A nanobody against a phage tail tape measure protein

An alanine near the end of the target chain lent the starting nanobody both its backbone, for hydrogen bonds, and a small surface to pack against. It lay in a loop beside the helices of the target, a phage tail tape measure protein from Hyphomicrobiales, or possibly one domain of it. All structures and outcomes described here were computed, and none was tested by experiment.

Target sequence: MAFSFDINGTVNALVSAIQKQAKQGWTTISTLVAQQAKMMAQQAAWIAESSVAGALKNDAVLQHLFVDQLADSVRNLAADIAALTILTIEKVWNAAVNVLWTAINKVLSSASMGILALPAL

Starting nanobody: QVQLQESGGGLVQPGGSLRLSCAASGFTFSNATIGWVRQAPGEGREWVSAIDGVGDVTYYADSVKGRFTIARDNVKNTLYLLMDSLKSDDTAVYYCARIKYGSLLSVESVDYWGQGTQVTVSS

The predicted pose of the binder on its target:
Amino acid sequence: MAFSFDINGTVNALVSAIQKQAKQGWTTISTLVAQQAKMMAQQAAWIAESSVAGALKNDAVLQHLFVDQLADSVRNLAADIAALTILTIEKVWNAAVNVLWTAINKVLSSASMGILALPAL
Amino acid sequence: QVQLQESGGGLVQPGGSLRLSCAASGFTFSNATIGWVRQAPGEGREWVSAIDGVGDVTYYADSVKGRFTIARDNVKNTLYLLMDSLKSDDTAVYYCARIKYGSLLSVESVDYWGQGTQVTVSS
């Protein structure tokens, strides 16, 4: 009965967090956000579960690499949204990182693996 | 300049309680993952508890679960550790510590340490 990552809940939380910021601009970015939220939630799930009981357990260098890749995915999404709407990169970054890192850290904390610190933009 | 200033340590009898505080300045407190590391006499440093920047996720060492509570106040830029049911094994210097952004919690990932506050549990 291992604690597992809630992919669907994370996708919904990502979409909701960005939609709340976007307001009038939402229809312009809704397809981009839906696709990227699925991809990023899957990346986060793999990082969290593999850190507990998989390829990343006891390999901090490799774990950091995949954490950086997820952070880069968020940066790329934030840049794309900022180019298409009046939202700033920082607003999109904060919304998405908070959702993704909270979801990862629920798994890590439940497995007594500690906490993964938020990335810098 | 990053500063972490602990207070609230002292001498207490077994079963007693203490509240530690850590006043933080020189960085965006609400984005930081921060917590408490302790060092008992003759021992290495160990993480006691940590809390993420959003405040929803906490870590506790098994030895303190159910007895210690971590909290943060992002308005006052202050981290707290409420210690209940203290035992002699809890005697240590307690450090407020911030970990490097993007890093997993470890002693090696601490980028700023406070000066420490002594907690002594003695009958």
């Amino acid at each position: 009965m291992a604690f597992s990552f809630d992919i669907n809940g994370t996708v919904n939380a990502l979409v909701s967090a960005i939609q709340k910021q976007a307001k009038q601009g939402w229809t312009t970015i809704s397809t981009l956000v839906a696709q990227q939220a699925k991809m990023m939630a899957q990346q986060a799930a793999w990082i969290a579960e593999s850190s507990v009981a998989g390829a990343l357990k006891n390999d901090a260098v490799l774990q950091h690499l995949f954490v950086d890749q997820l952070a880069d995915s968020v940066r790329n999404l934030a840049a794309d949204i900022a180019a298409l709407t009046i939202l700033t990169i920082e607003k999109v970054w904060n919304a998405a990182v908070n959702v993704l890192w909270t979801a990862i850290n629920k798994v890590l904390s439940s497995a007594s693996m500690g906490i993964l610190a938020l990335p810098a933009l | 300049q990053v500063q972490l200033q602990e207070s609230g340590g002292g001498l207490v009898q077994p079963g007693g309680s203490l509240r530690l505080s850590c006043a933080a300045s020189g960085f965006t407190f609400s984005n930081a993952t921060i917590g408490w590391v302790r060092q008992a006499p003759g021992e290495g440093r160990e993480w006691v508890s940590a809390i993420d920047g959003v405040g929803d996720v906490t870590y506790y060492a098994d030895s303190v679960k159910g007895r210690f509570t971590i909290a943060r106040d992002n308005v006052k830029n202050t981290l707290y550790l409420l210690m209940d049911s203290l035992k002699s094994d809890d005697t240590a210097v307690y450090y407020c510590a911030r970990i490097k952004y993007g890093s997993l919690l470890s002693v090696e990932s601490v980028d700023y340490w406070g000066q420490g506050t002594q907690v002594t549990v003695s009958s």

Residues were numbered sequentially along each chain, without an antibody scheme. At the start, the binder's CDR3 ran alongside target residues Ile115 to Ala120, CDR1 touched Ala117, and CDR2 reached the helix bearing target Asn98, Asn105 and Ser109.

The first round, L105Q in CDR3, was predicted to be strongly deleterious. Binder Leu105 had shared a backbone hydrogen bond with target Ile115, and with glutamine the complex could not be modelled confidently. Since glutamine has the same backbone, leucine's aliphatic side chain may have helped to seat this stretch.

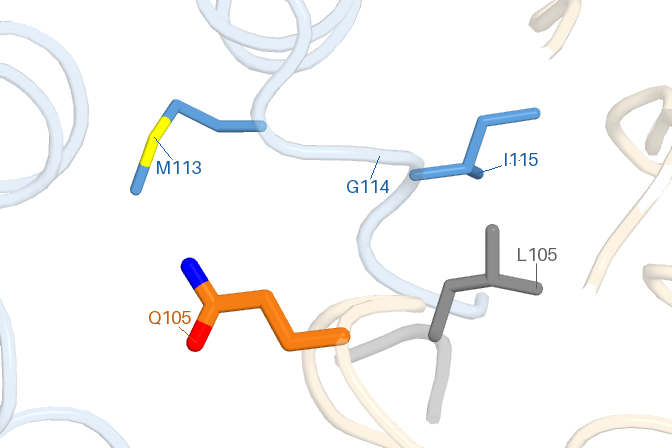
L105Q overlaid on the earlier pose near target Met113, Gly114 and Ile115, with the old side chain gray, the new one orange and target residues blue. Each close-up shows one of several predicted models, with close polar atoms joined by dashes; a bond that most other predictions lack is treated as absent in the text.

T58P + S103N was predicted to be neutral and was not kept. In CDR2, Pro58 preserved threonine's backbone hydrogen bond to target Ser109, and in CDR3, Asn103 preserved serine's backbone pairing with target Ala117. Both contacts used the binder's main chain, which probably explained the tolerance.

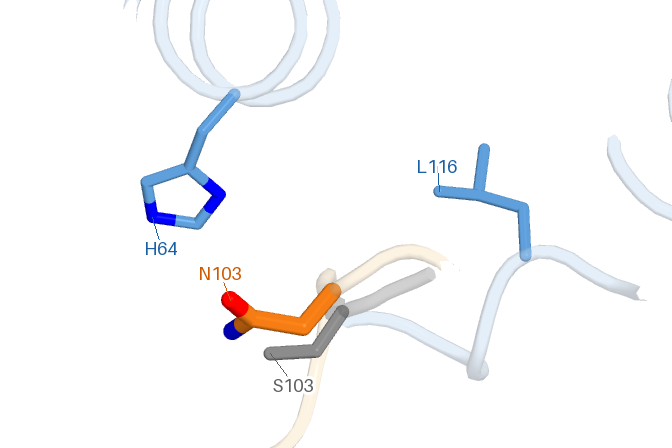
S103N beside target His64 and Leu116.

With D52I in CDR2, predicted binding was stronger, and the change was carried forward. Asp52 had only grazed target Thr102 and Ile115, whereas isoleucine packed against Trp101, Ile115 and Leu118. A hydrocarbon side chain presumably suited this greasy patch better than a carboxylate, which is costly to strip of water. Binder Thr33 also gained a hydrogen bond to the backbone of target Leu118, and binder Leu105 now leaned on Ile115.

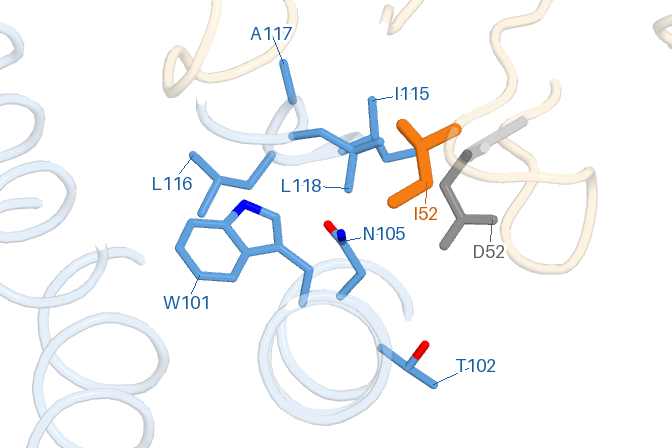
D52I among target Trp101, Thr102, Ile115 and Leu118.

N31Y + L104M scored above the best design so far, and both changes were kept. In CDR1, Asn31 had scarcely reached the target, but tyrosine lay against target Asn94 and hydrogen bonded to it. In CDR3, the flexible Met104 retained leucine's contacts with target Gln63 and Leu116 and added Leu108 and Ile115. Either longer side chain could have supplied the gain.

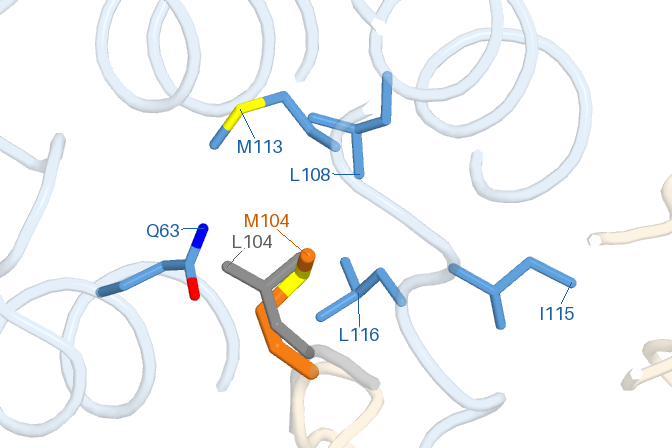
L104M with target Gln63, Leu108, Ile115 and Leu116.

Y59L in CDR2 weakened predicted binding and was set aside. Leucine rested on target Gly114 and Ile115 as tyrosine had, and binder Met104 even gained a contact with Gly114, so the contacts did not explain the loss.

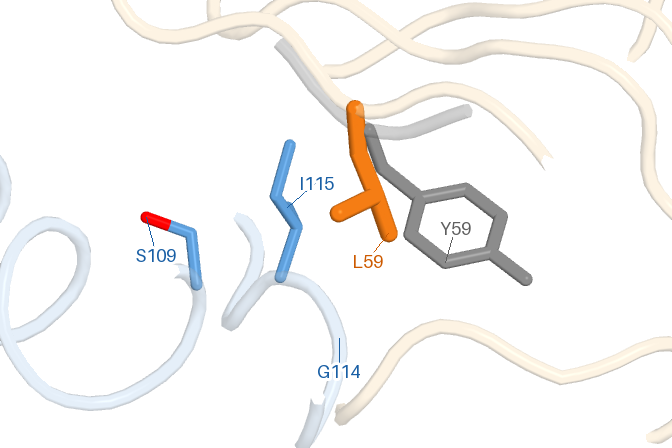
Y59L near target Ser109, Gly114 and Ile115.

T33I + M104L scored far below the best design so far. Binder Thr33 had touched target Ala117 and bonded to the Leu118 backbone, while Met104 had lain against a largely nonpolar cluster; the variant had no reliable placement. Leucine at 104 had been tolerated earlier, which cast suspicion on Ile33, though this round could not separate the two.

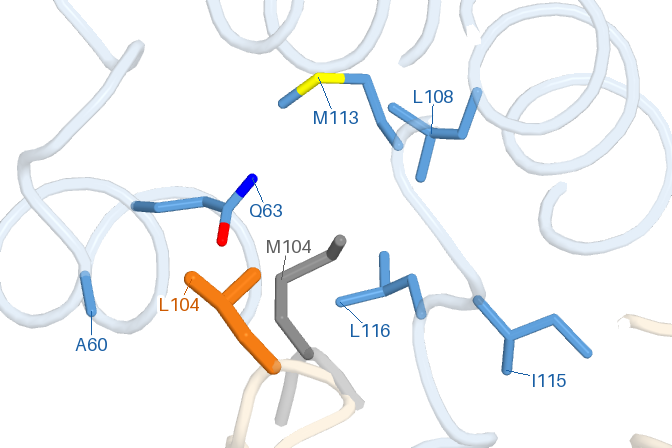
M104L overlaid on the earlier pose, with target Gln63, Leu108, Ile115 and Leu116.

V54G in CDR2 was predicted to be deleterious and was not adopted. Valine had packed against target Asn98 and Leu118, and glycine, lacking a side chain, made no lasting contact. In this design, apparently, nothing made up for the lost packing.

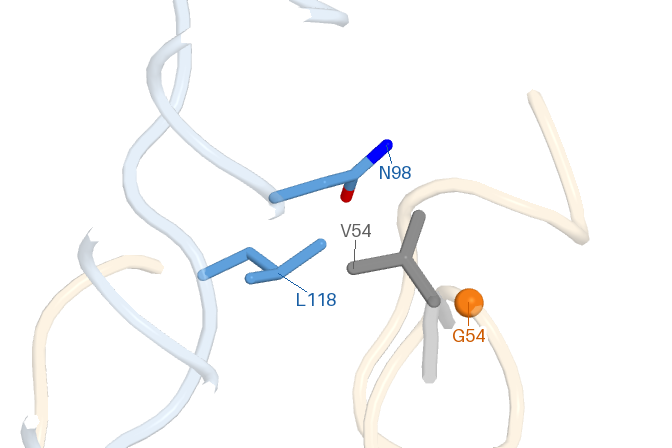
V54G beside target Asn98 and Leu118.

When T33I was tried alone, predicted binding was much weaker. The binding mode again became uncertain, so this CDR1 change was sufficient to unsettle it. Isoleucine branches like threonine but is larger and has no hydroxyl, and it may have crowded target Ala117 while giving up the hydrogen bond to Leu118.

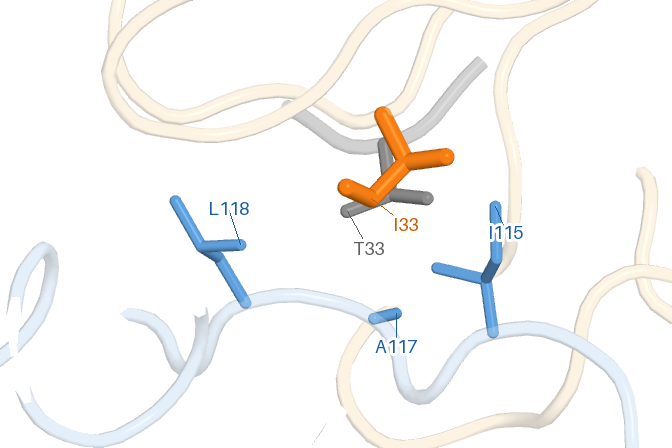
T33I with target Ile115, Ala117 and Leu118.

Y31T scored below the best design so far. Tyrosine's packing and hydrogen bond with target Asn94 gave way to a glancing contact with Leu118. Threonine also carries a hydroxyl but, like the original asparagine, was probably too short to span the gap.

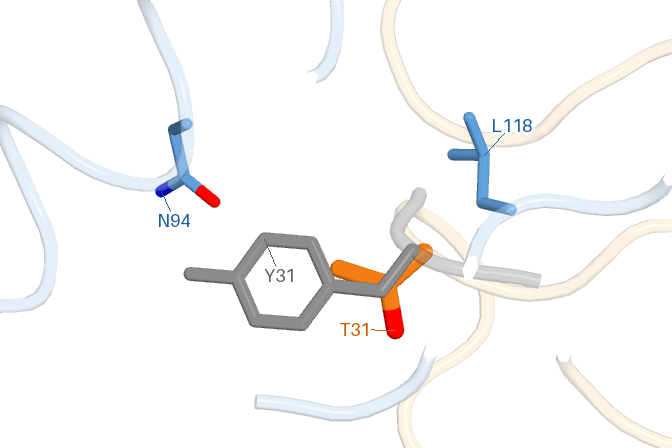
Y31T near target Asn94 and Leu118.

G102M in CDR3 was predicted to be highly deleterious. Binder Gly102 had paired its backbone with those of target Ala117 and Leu118, and the methionine variant could not be placed with confidence. Such a close approach of main chains plausibly left little room for a side chain, or required a conformation that glycine adopts most easily.

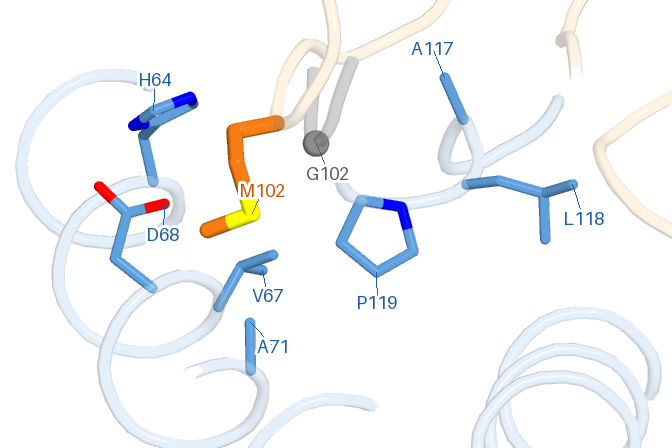
G102M overlaid on the earlier pose, among target His64, Val67, Ala117 and Leu118.

L105K made predicted binding far weaker. Leucine had both bonded to and packed against target Ile115, whereas lysine yielded no dependable complex. As with glutamine, a polar tip seemed a poor substitute for compact hydrocarbon beside that isoleucine.

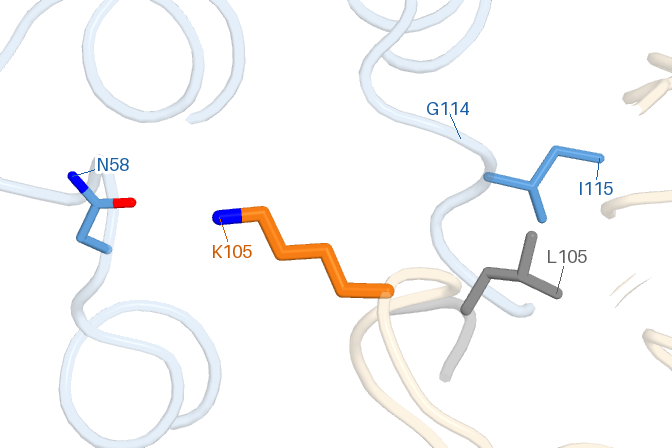
L105K overlaid on the earlier pose, near target Asn58, Gly114 and Ile115.

Y31F + L105F scored far below the best design so far, and its binding mode was unresolved. Phe31 lacked the hydroxyl that had probably bonded to target Asn94, and Phe105 put a rigid ring where leucine had met target Ile115. The earlier sensitivity of position 105 suggested that shape mattered there as well as hydrophobicity, but neither change was isolated.

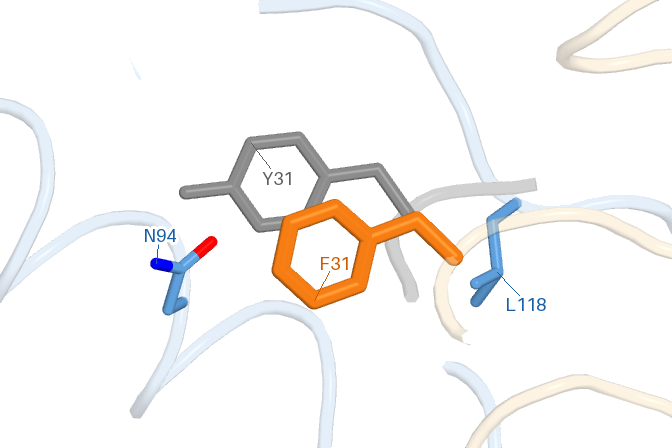
Y31F beside target Asn94 and Leu118.

For Y31N + G53K + G102N, predicted binding was much weaker. The changes removed the ring that had met target Asn94, put a long charged chain where CDR2 had brushed target Leu118, and added a side chain to the glycine paired with Ala117 and Leu118. No trustworthy pose emerged. The result echoed G102M, although any of the three could have contributed.

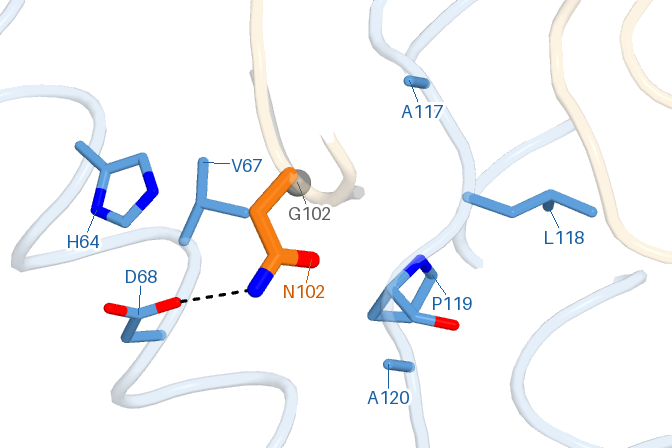
G102N among target His64, Val67, Ala117 and Leu118.

I52M was predicted to be beneficial and was carried forward. Ile52 had by then been packing on target Ile115 and Leu118; methionine kept both and also reached Trp101, Thr102 and Asn105 on the target helix. Its longer, unbranched chain seemed to fill the space between helix and loop more fully. Meanwhile, binder Tyr31 left Asn94 to lie on target Leu118 and hydrogen bond to Trp93 and the Pro119 backbone, and binder Thr33 lost its bond to Leu118.

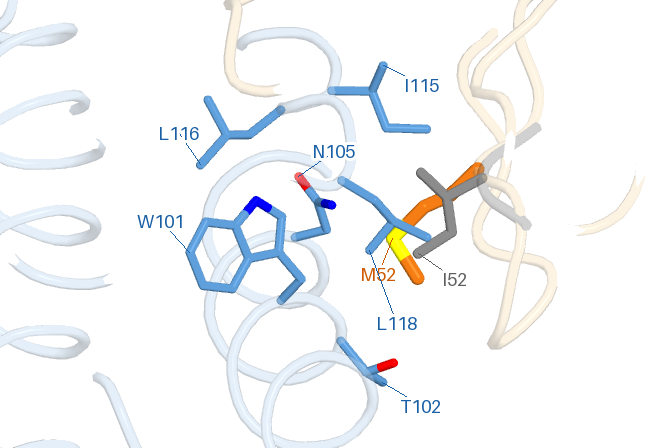
I52M with target Trp101, Thr102, Asn105, Ile115 and Leu118.

V54G + Y59L + S103R scored above the best design so far, and all three changes were kept. Arg103 maintained serine's backbone pairing with target Ala117 and added packing against His64. Leu59 touched target Ser109, Gly114 and Ile115, where tyrosine had by then touched only Gly114. Gly54 merely skimmed valine's former partners, target Asn98 and Leu118. Binder Met104 gained a contact with Gly114, and Met52 lost one with Leu118. Because V54G and Y59L had each scored lower alone, arginine may have outweighed their cost, or the arrival of Met52 may have altered it; no variant distinguished these readings.

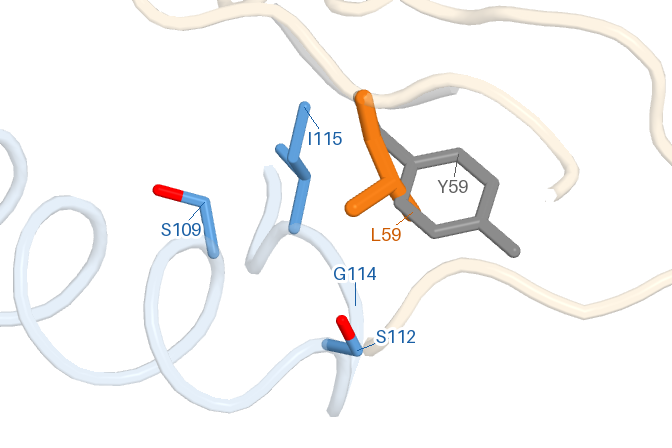
Y59L with target Ser109, Ser112, Gly114 and Ile115.

That design was the best overall, and its predicted binding was far stronger than that of the starting nanobody. It carried N31Y + D52M + V54G + Y59L + S103R + L104M, and its interface was modelled with confidence.

Final nanobody: QVQLQESGGGLVQPGGSLRLSCAASGFTFSYATIGWVRQAPGEGREWVSAIMGGGDVTLYADSVKGRFTIARDNVKNTLYLLMDSLKSDDTAVYYCARIKYGRMLSVESVDYWGQGTQVTVSS

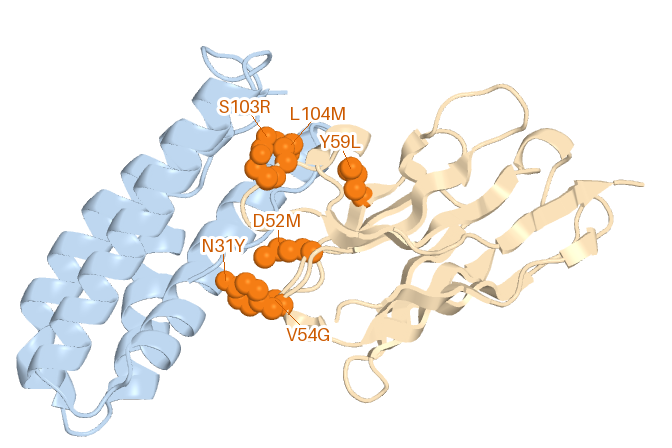
The whole final complex, with the target pale blue, the binder pale orange and side chains that differ from the start shown as orange spheres.

The predictions favored a binder whose CDR3 residues 102 to 105 paired backbone to backbone with the target loop at Ile115, Ala117 and Leu118, with glycine at 102 and leucine at 105. Position 103 was more permissive and accommodated serine, asparagine or arginine. Around that pairing they favored flexible nonpolar side chains, with Met52 against target Trp101 and, less certainly, Met104 against target Leu108, Ile115 and Leu116. In CDR1 they preferred a long, hydrogen-bonding tyrosine at 31 and a small threonine at 33, while the choices at 54 and 59 depended on the rest of the design. The changes to avoid were a side chain at 102, a polar or charged residue (and perhaps a ring) at 105, isoleucine at 33, a short residue at 31 and aspartate at 52.